# Minibinder replacements against a MarR family regulator

The starting design is a 90-residue helical minibinder whose first two helices lie against a DNA-binding MarR family transcriptional regulator from Bacteroidota.

Target sequence: MQLEEEIKQKKFKDNRSKALLNILFTSSWINGMSLNLLKPYGISPQQYNILRILKGSYPDRLSVHSIKERMIDKTPNVTRLVDRLLDKELVTRERCTSDRRMVFVSINEKGLEFMETLNKVMEQNDNIMEDLTEEEAEQLSMLLDKVRAKKYK

Starting design: GIIEEFLEYFKNFFEENAEFVEKFANDDDDDDDDDDDEDILEFIANQLNEMIAIADEFLYAARQNGDEEEVEKLQRFKRKAESFLDIAEQ

Structure prediction before any mutation:
């Protein structure tokens, strides 16, 4: 009766390798769902992610560097993505009064209204964690933080 | 198992995006691409690269188990993803 369990174990050498692949696959799966939902609105998932970051900081503004630090995907194209959001008039760009070479970005009222529309669409899929209990979601979050911690060991 | 779920996810990703990518690459409206279409295509290309990397990890597992059918399925989808990636990066 252990043969099936031994075969399942041999598909993955150890549980840490399996966990890594599950993280990667789940991330890809979530990104694909976001792409499909956002594509009809002419917005990329990375543009949407910037708007989420800016909405979460509202009414505060963020530098491009701060936006990049908060991005899940640390793409080098944050400046270009911000420029496209500026062209859509969903964000505003402001110079720092104390350092005129420093530029801040904030979501504007049109951007907030646009995000309300997108949030209704995304709510159809924001329940992807609903099969997890609150305790399981907390444990998952803690374990993922542990994976990224510097002081492991 | 997780490999079969991954293969189905890739199949669905391909089906959802193949028409968009192929029409964009083959269409003579190539001159004034919408900046949003370029961002969407770049995101698709990044996703395909991630799926190829994931498929390589699953190939390792399938080979360890001697599962020749899974190896062939993963290799076929990997080749599809690479071909699709070439189109999307135009």
């Amino acid at each position: 009766m252990q043969l099936e369990e031994e075969i399942k174990q041999k598909k993955f050498k150890d549980n840490r390798s399996k966990a890594l692949l599950n993280i990667l696959f789940t991330s890809s799966w979530i990104n694909g769902m976001s792409l499909n939902l956002l594509k009809p609105y002419g917005i990329s998932p990375q543009q949407y992610n910037i708007l989420r970051i800016l909405k979460g900081s509202y009414p505060d503004r963020l530098s491009v560097h701060s936006i990049k630090e908060r991005m899940i995907d640390k793409t080098p194209n944050v400046t270009r993505l911000v420029d496209r959001l500026l062209d859509k008039e969903l964000v505003t760009r402001e110079r720092c009064t104390s350092d005129r070479r420093m530029v801040f970005v904030s979501i504007n009222e049109k951007g907030l209204e646009f995000m309300e529309t997108l949030n209704k669409v995304m709510e159809q899929n924001d329940n992807i964690m609903e099969d997890l209990t609150e305790e399981e979601a907390e444990q998952l979050s803690m374990l993922l933080d542990k994976v990224r911690a510097k002081k492991y060991k | 198992g997780i490999i079969e779920e991954f293969l189905e996810y890739f199949k669905n990703f391909f089906e959802e995006n193949a028409e968009f990518v192929e029409k964009f690459a083959n269409d003579d409206d190539d001159d004034d691409d919408d900046d949003d279409d370029e961002d969407i295509l770049e995101f698709i290309a990044n996703q395909l690269n991630e799926m190829i990397a994931i498929a390589d990890e699953f190939l390792y597992a399938a080979r360890q188990n001697g599962d020749e059918e899974e190896v062939e399925k993963l290799q076929r989808f990997k080749r599809k993803a690479e071909s699709f990636l070439d189109i999307a990066e135009q």

Binder helix 1 covers target Phe25 and Trp29 and extends to target Lys39. Helix 2 sets an acidic stretch beside target Arg84 and Lys88, then runs past target Leu35, Leu24 and Leu21. All structures and outcomes here come from computer predictions of the interface, and none is measured.

Each trial makes replacements in the current lead, the best binder so far, which is initially the starting design.

## 1. Ile54Phe + Glu70Ser

This pair gives a poorer predicted binder and is dropped. Ile54 touches target Leu24, while the phenylalanine also reaches target Phe25 and Ser28. However, binder Gln47 loses its hydrogen bond and packing with target Asn31, so the larger ring may shift the helix. Position 70 stays away from the interface.

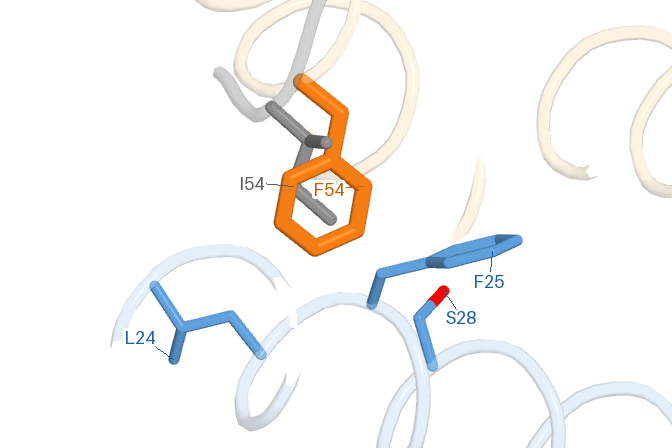
Ile54Phe, with the old side chain gray, the new one orange, and target Leu24, Phe25 and Ser28 blue. Only one of the repeated predictions is pictured each time, with dashes for its possible hydrogen bonds; the description keeps to bonds found in a majority of the models.

## 2. Asp35Phe + Glu57Asn

The modelled interaction is essentially unchanged, and the current lead stays. Phe35 removes a negative charge near target Asp87 but loses the backbone hydrogen bond to target Arg84, possibly an even trade. Asn57 rests on target Leu21 as the glutamate does.

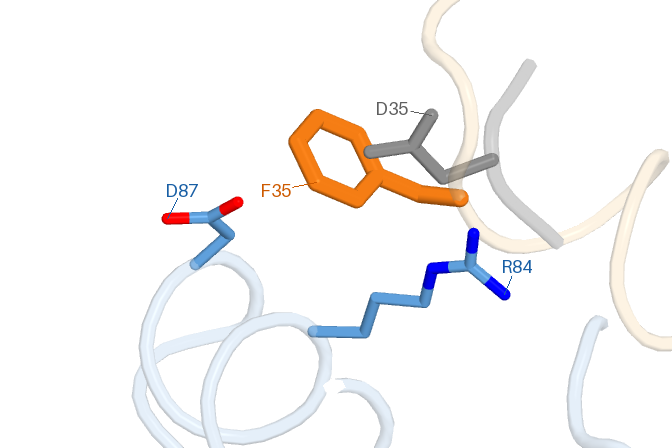
Asp35Phe beside target Arg84 and Asp87.

## 3. Phe6Asp + Glu57Lys

These replacements are predicted to destabilize the complex greatly and are discarded. In the current lead, Phe6 meets target Phe25 and Glu57 meets target Leu21; the variant cannot be placed reliably. Putting a carboxylate against an aromatic ring is a plausible cost, though the lysine may contribute.

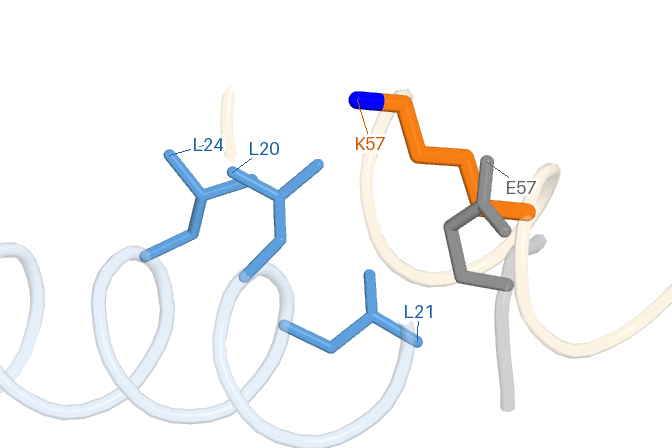
Glu57Lys with target Leu20, Leu21 and Leu24.

## 4. Phe43Trp + Ile44Phe

This variant is expected to be a weaker binder and is not kept. Both original residues lie against target Leu35, with Phe43 also touching target Asn31 and Pro45. Two larger neighbours may crowd this patch, but the variant's position is too uncertain to tell.

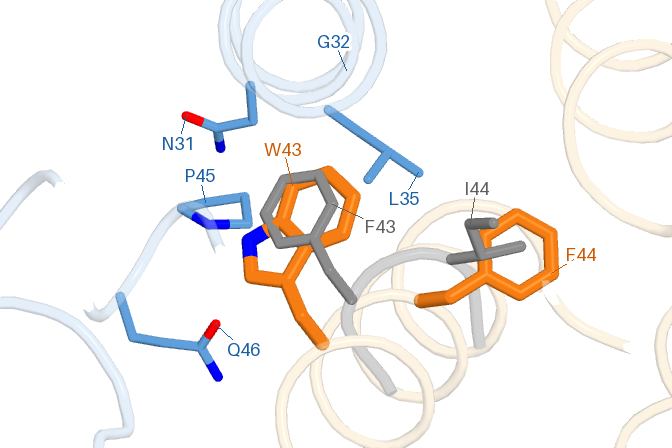
Phe43Trp + Ile44Phe around target Asn31, Leu35 and Pro45.

## 5. Tyr9Met + Ile54Phe

The modelled interaction gets weaker, so the current lead stands. Tyr9 lies against target Phe25 and Trp29 and hydrogen-bonds to target Ser28, using a ring and hydroxyl that methionine lacks. No dependable arrangement emerges, and since Ile54Phe also features in trial 1, the loss cannot be assigned to position 9 alone.

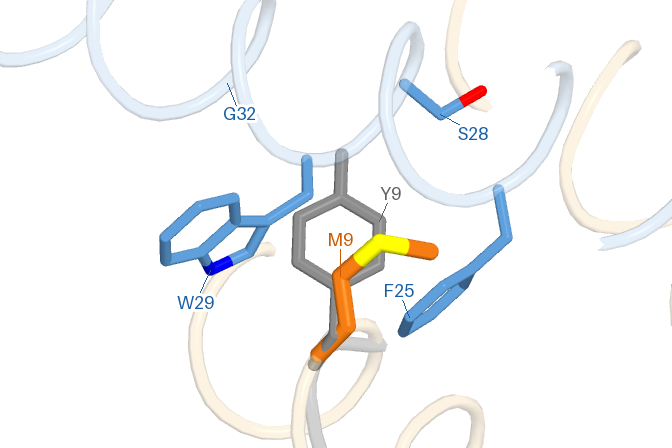
Tyr9Met near target Phe25, Ser28 and Trp29.

## 6. Asp35Asn + Phe43Tyr

Predicted binding stays level, and neither replacement is adopted here. Asn35 avoids the like charge of target Asp87 but loses the backbone hydrogen bond to target Arg84. Tyr43 keeps the phenylalanine's contacts and adds target Gln46. Meanwhile, binder Gln47 loses hydrogen bonds to the side chains of target Ser28 and Asn31, perhaps offsetting any gain.

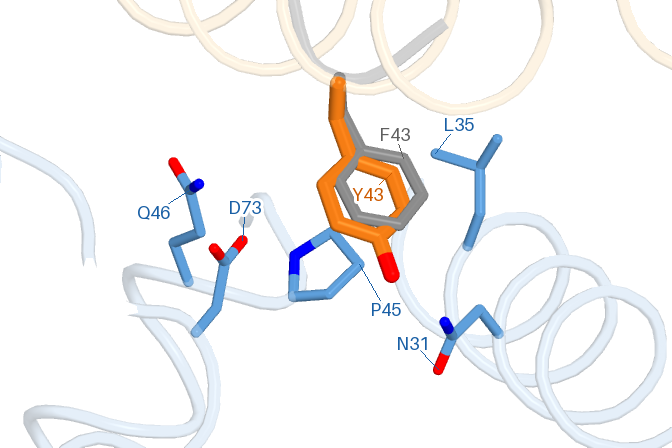
Phe43Tyr among target Asn31, Leu35, Pro45 and Gln46.

## 7. Asn46Gln + Gln47Ser

The result is a comparable predicted binder, leaving the current lead in place. The short Ser47 gives up hydrogen bonds to target Ser28 and Asn31, while the longer binder Gln46 forms new ones to target Gln46 and Asp73. One set of polar contacts may compensate for the other.

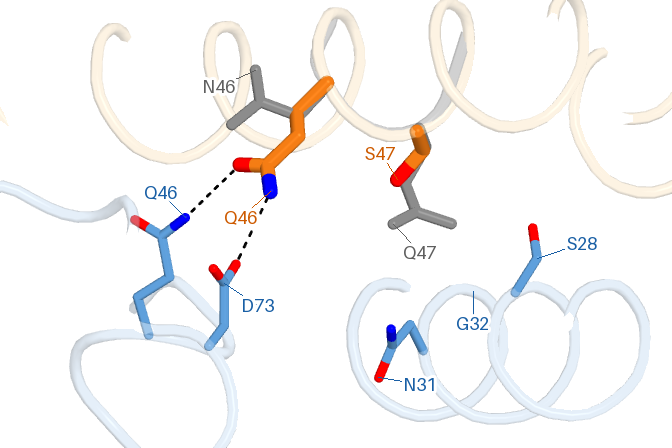
Asn46Gln + Gln47Ser with target Ser28, Asn31, Gln46 and Asp73.

## 8. Ile2Glu + Glu70Asp

This pair makes no clear difference to predicted binding and is set aside. Ile2 sits against target Asn22 and Phe25, whereas glutamate only grazes target Phe12 and Lys18. Position 70 still has no lasting contact. The packing at the binder's tip therefore seems dispensable.

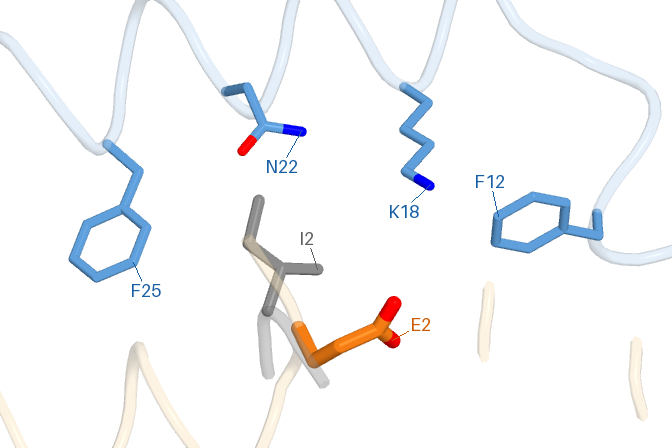
Ile2Glu near target Phe12, Lys18, Asn22 and Phe25.

## 9. Glu16Asp + Asn65Leu

The modelled interaction holds steady, and the pair is not retained. Asp16 keeps the backbone hydrogen bond to target Lys39 and adds a hydrogen bond to target Asn36, while position 65 is off the interface. The new bond may gain little because water competes for the same groups.

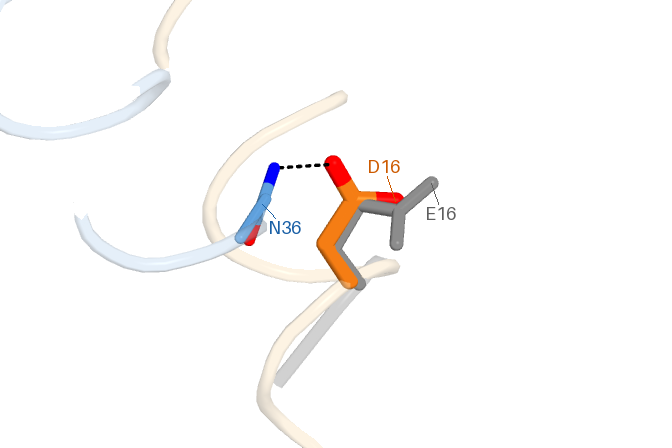
Glu16Asp next to target Asn36.

## 10. Asn17Asp + Ile40Val

A much poorer predicted binder results, and it is dropped. In the current lead, Asn17 hydrogen-bonds to target Lys39, and Ile40 fits against that lysine and target Ser44. The variant has no trustworthy placement, so contacts cannot explain why such conservative replacements cost so much.

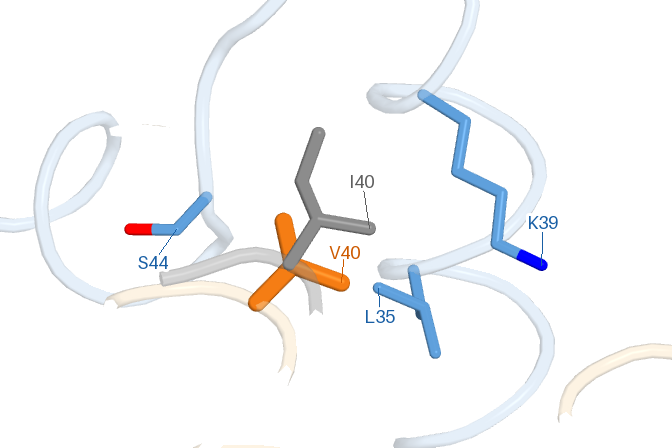
Ile40Val with target Leu35, Lys39 and Ser44.

## 11. Tyr9His + Ala61Tyr

This variant is expected to be a stronger binder and becomes the current lead. His9 preserves ring packing against target Phe25 and Trp29 and a hydrogen bond to target Ser28, though not the one to its backbone. Tyr61 lies against target Phe12, which alanine hardly reaches. The added aromatic contact may outweigh lost hydrogen bonds, including those from binder Gln47 to target Ser28, but neither replacement is tested alone.

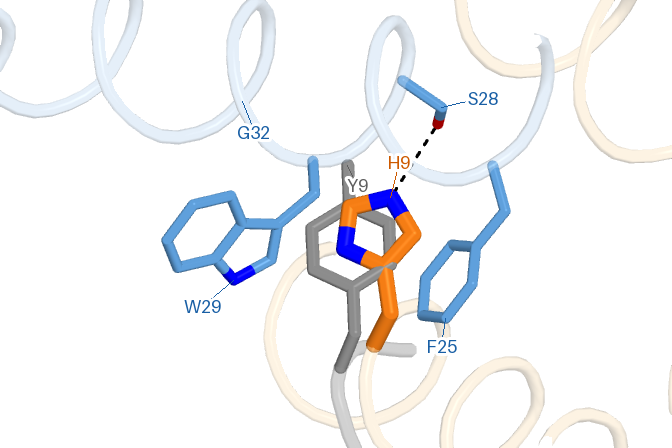
Tyr9His beside target Phe25, Ser28 and Trp29.

## 12. Asp35Asn + Glu57Leu

Together these are predicted to stabilize the complex, and both are carried forward. Asn35 gives up a salt bridge to target Arg84 but keeps the backbone hydrogen bond and removes the charge near target Asp87. Leu57 offers target Leu21 a hydrophobic partner in place of an acid. Since Asp35Asn also appears in the level trial 6, the leucine may matter more, although the backgrounds differ.

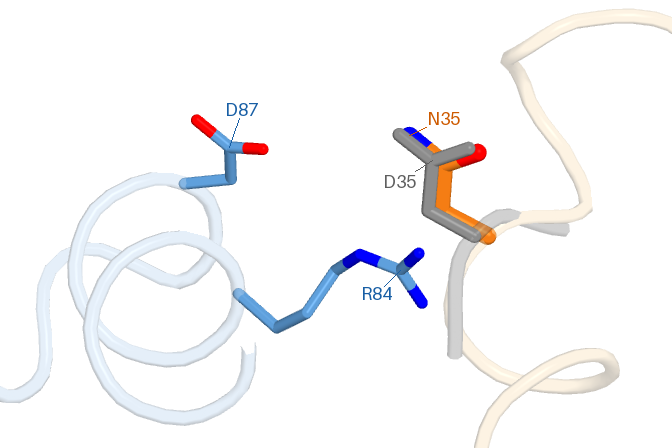
Asp35Asn with target Arg84 and Asp87.

## 13. Phe13Tyr + Ile40Glu

The modelled interaction gets far weaker, and the pair is discarded. Tyr13 retains contact with target Gly32 and Leu35. Glu40 loses the isoleucine's fit against target Lys39, Gly42, Ile43 and Ser44 and touches only target Leu35. Lost packing and a charge beside a leucine are likely costs, though the hydroxyl on Tyr13 may add to them.

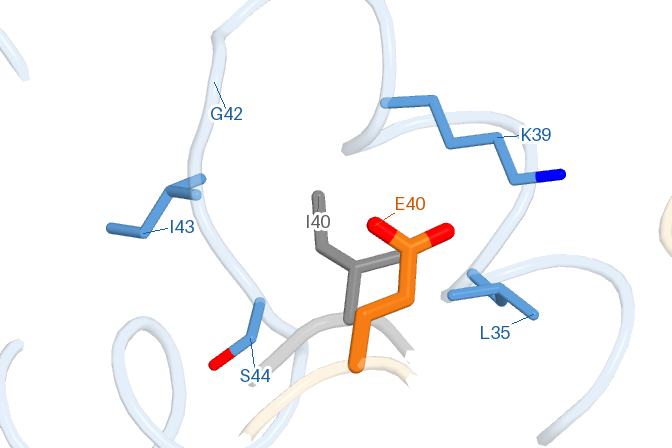
Ile40Glu among target Leu35, Lys39, Gly42, Ile43 and Ser44.

## 14. Glu16Ala + Tyr61Trp

Expected binding is about the same, so the current lead remains. Ala16 loses contact with target Asn36 but keeps the backbone hydrogen bond to target Lys39. Tyr61, which now hydrogen-bonds to target Ser17 and touches target Leu21, gives way to a tryptophan against target Lys11 and Phe12. This region appears to accept either ring.

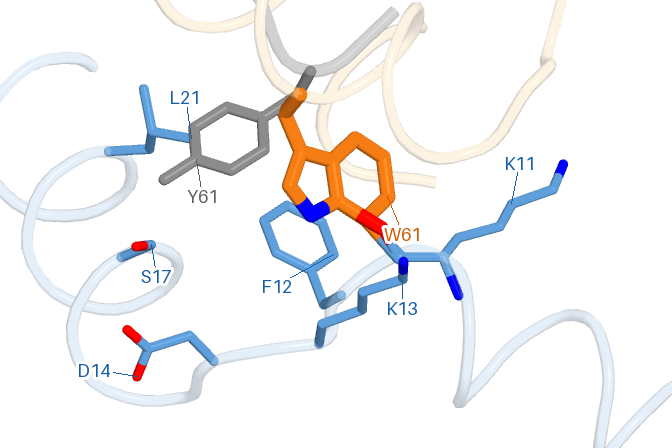
Tyr61Trp near target Lys11, Phe12, Ser17 and Leu21.

## 15. Phe6Trp + Phe43Val

This combination is predicted to destabilize the complex and is not kept. Trp6 reaches target Ser28 as well as Phe25, but Val43 loses target Asn31 and Gln46. Binder Phe13, Asn35 and Ile40 also shed contacts, despite new hydrogen bonds elsewhere. Valine may underfill its site, or tryptophan may displace helix 1.

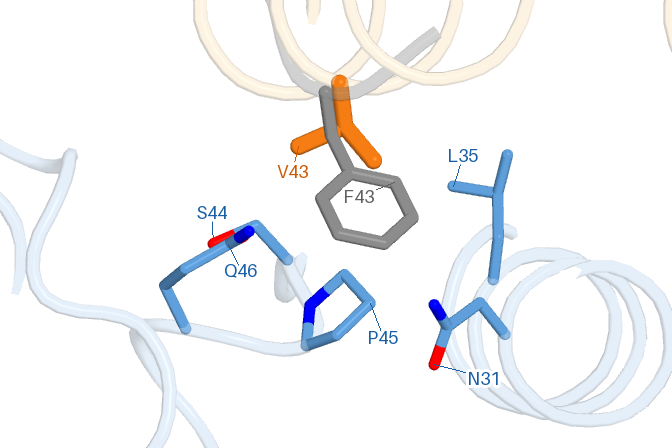
Phe43Val with target Asn31, Leu35, Pro45 and Gln46.

## 16. Phe13Pro + Glu38Lys

The variant is expected to be a much weaker binder and is dropped. Phe13 covers target Gly32 and Leu35, and Glu38 forms a salt bridge with target Arg84. Proline could disrupt helix 1 and lysine could repel the arginine, but the prediction settles on no reliable arrangement to confirm either.

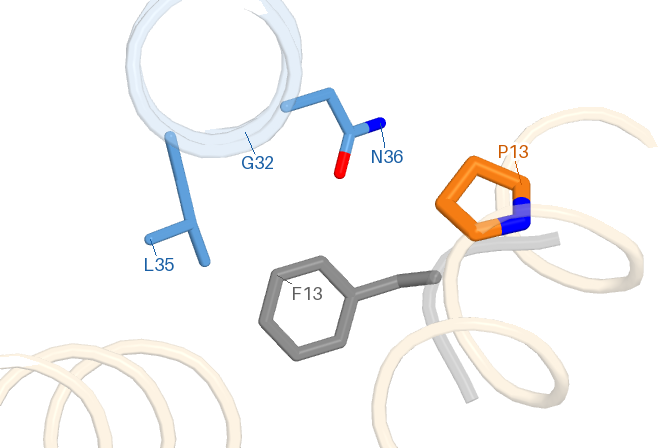
Phe13Pro beside target Gly32, Leu35 and Asn36.

## 17. Ile2Leu + Phe43Tyr + Asn46Met + Ala53Tyr

These give a better predicted binder, which becomes the current lead. Leu2 keeps the isoleucine's contacts, and Tyr43 stays against target Leu35, Pro45 and Gln46 while leaving Asn31. Met46 brushes target Gln46 and Asp73, and Tyr53 grazes target Leu24. Binder Glu42 gains a hydrogen bond to target Asn77 as binder Gln47 loses one to target Asn31. No single contact clearly explains the gain.

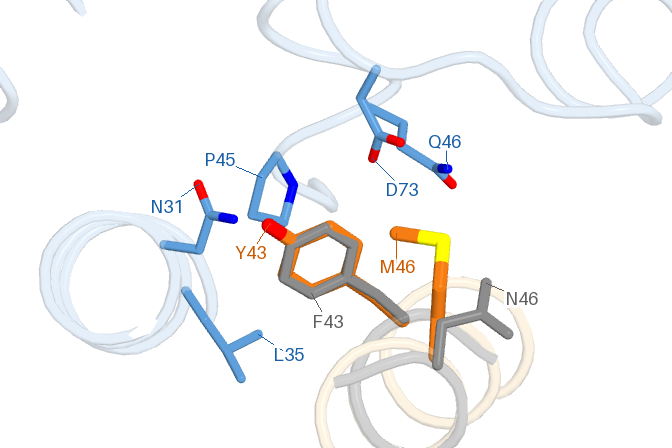
Phe43Tyr + Asn46Met around target Leu35, Pro45, Gln46 and Asp73.

## 18. Glu5Gln + Lys23Asn

The modelled interaction is little changed, and neither replacement is kept. Gln5 leans on target Phe25 as glutamate does, suggesting that charge is unimportant there, and position 23 makes no stable contact. Binder Glu42 loses its bond to target Asn77 and binder Tyr61 leaves target Leu21, at no evident cost.

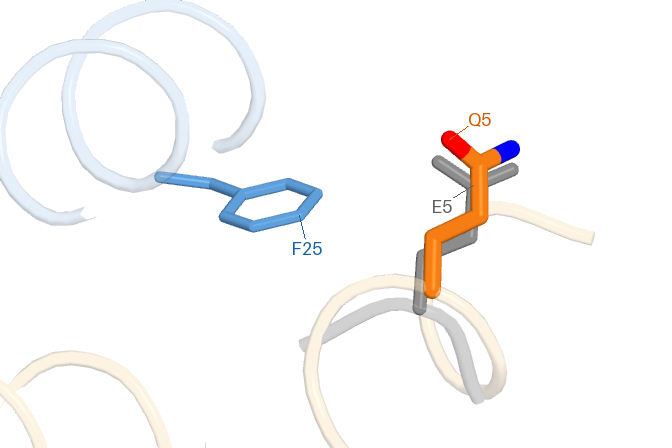
Glu5Gln next to target Phe25.

## The final design and what the target favors

The best design comes from trial 17 and is a far better predicted binder than the start, with a confidently modelled interface. It carries Ile2Leu + Tyr9His + Asp35Asn + Phe43Tyr + Asn46Met + Ala53Tyr + Glu57Leu + Ala61Tyr.

Final design: GLIEEFLEHFKNFFEENAEFVEKFANDDDDDDDDNDDEDILEYIAMQLNEMIYIADLFLYYARQNGDEEEVEKLQRFKRKAESFLDIAEQ

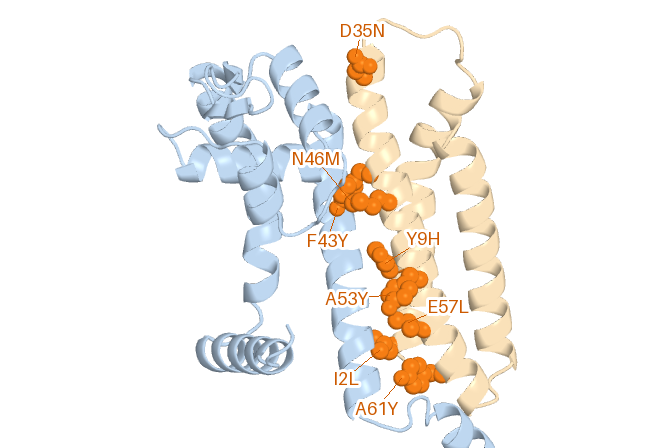
The final complex, with the target pale blue, the binder pale orange and side chains that differ from the start as orange spheres.

The predictions favor hydrophobic and aromatic cover along the target helix from Leu21 to Leu35. On binder helix 1, that means Phe6 against target Phe25, a hydrogen-bonding ring at position 9 beside target Ser28, and Phe13 over target Leu35. On helix 2, it means Ile40 against target Lys39 and Gly42, phenylalanine or tyrosine at 43 by target Pro45, and Ile54, Leu57 and Phe58 over target Leu24 and Leu21, followed by a large ring at 61.

They also favor acids facing the target's basic patch: binder Asp36, Glu38, Asp39 and Glu42 pair with target Arg80, Arg84 and Lys88, while a neutral residue suits binder position 35 near target Asp87. Binder positions 2, 5, 16, 46 and 47 appear tolerant.

Because replacements come in groups, the cautions are inferences. The predictions argue against charge at binder position 6 or 40, proline at 13, lysine at 38, and changes in bulk such as valine at 40 or 43, tryptophan at 43, and phenylalanine at 44 or 54.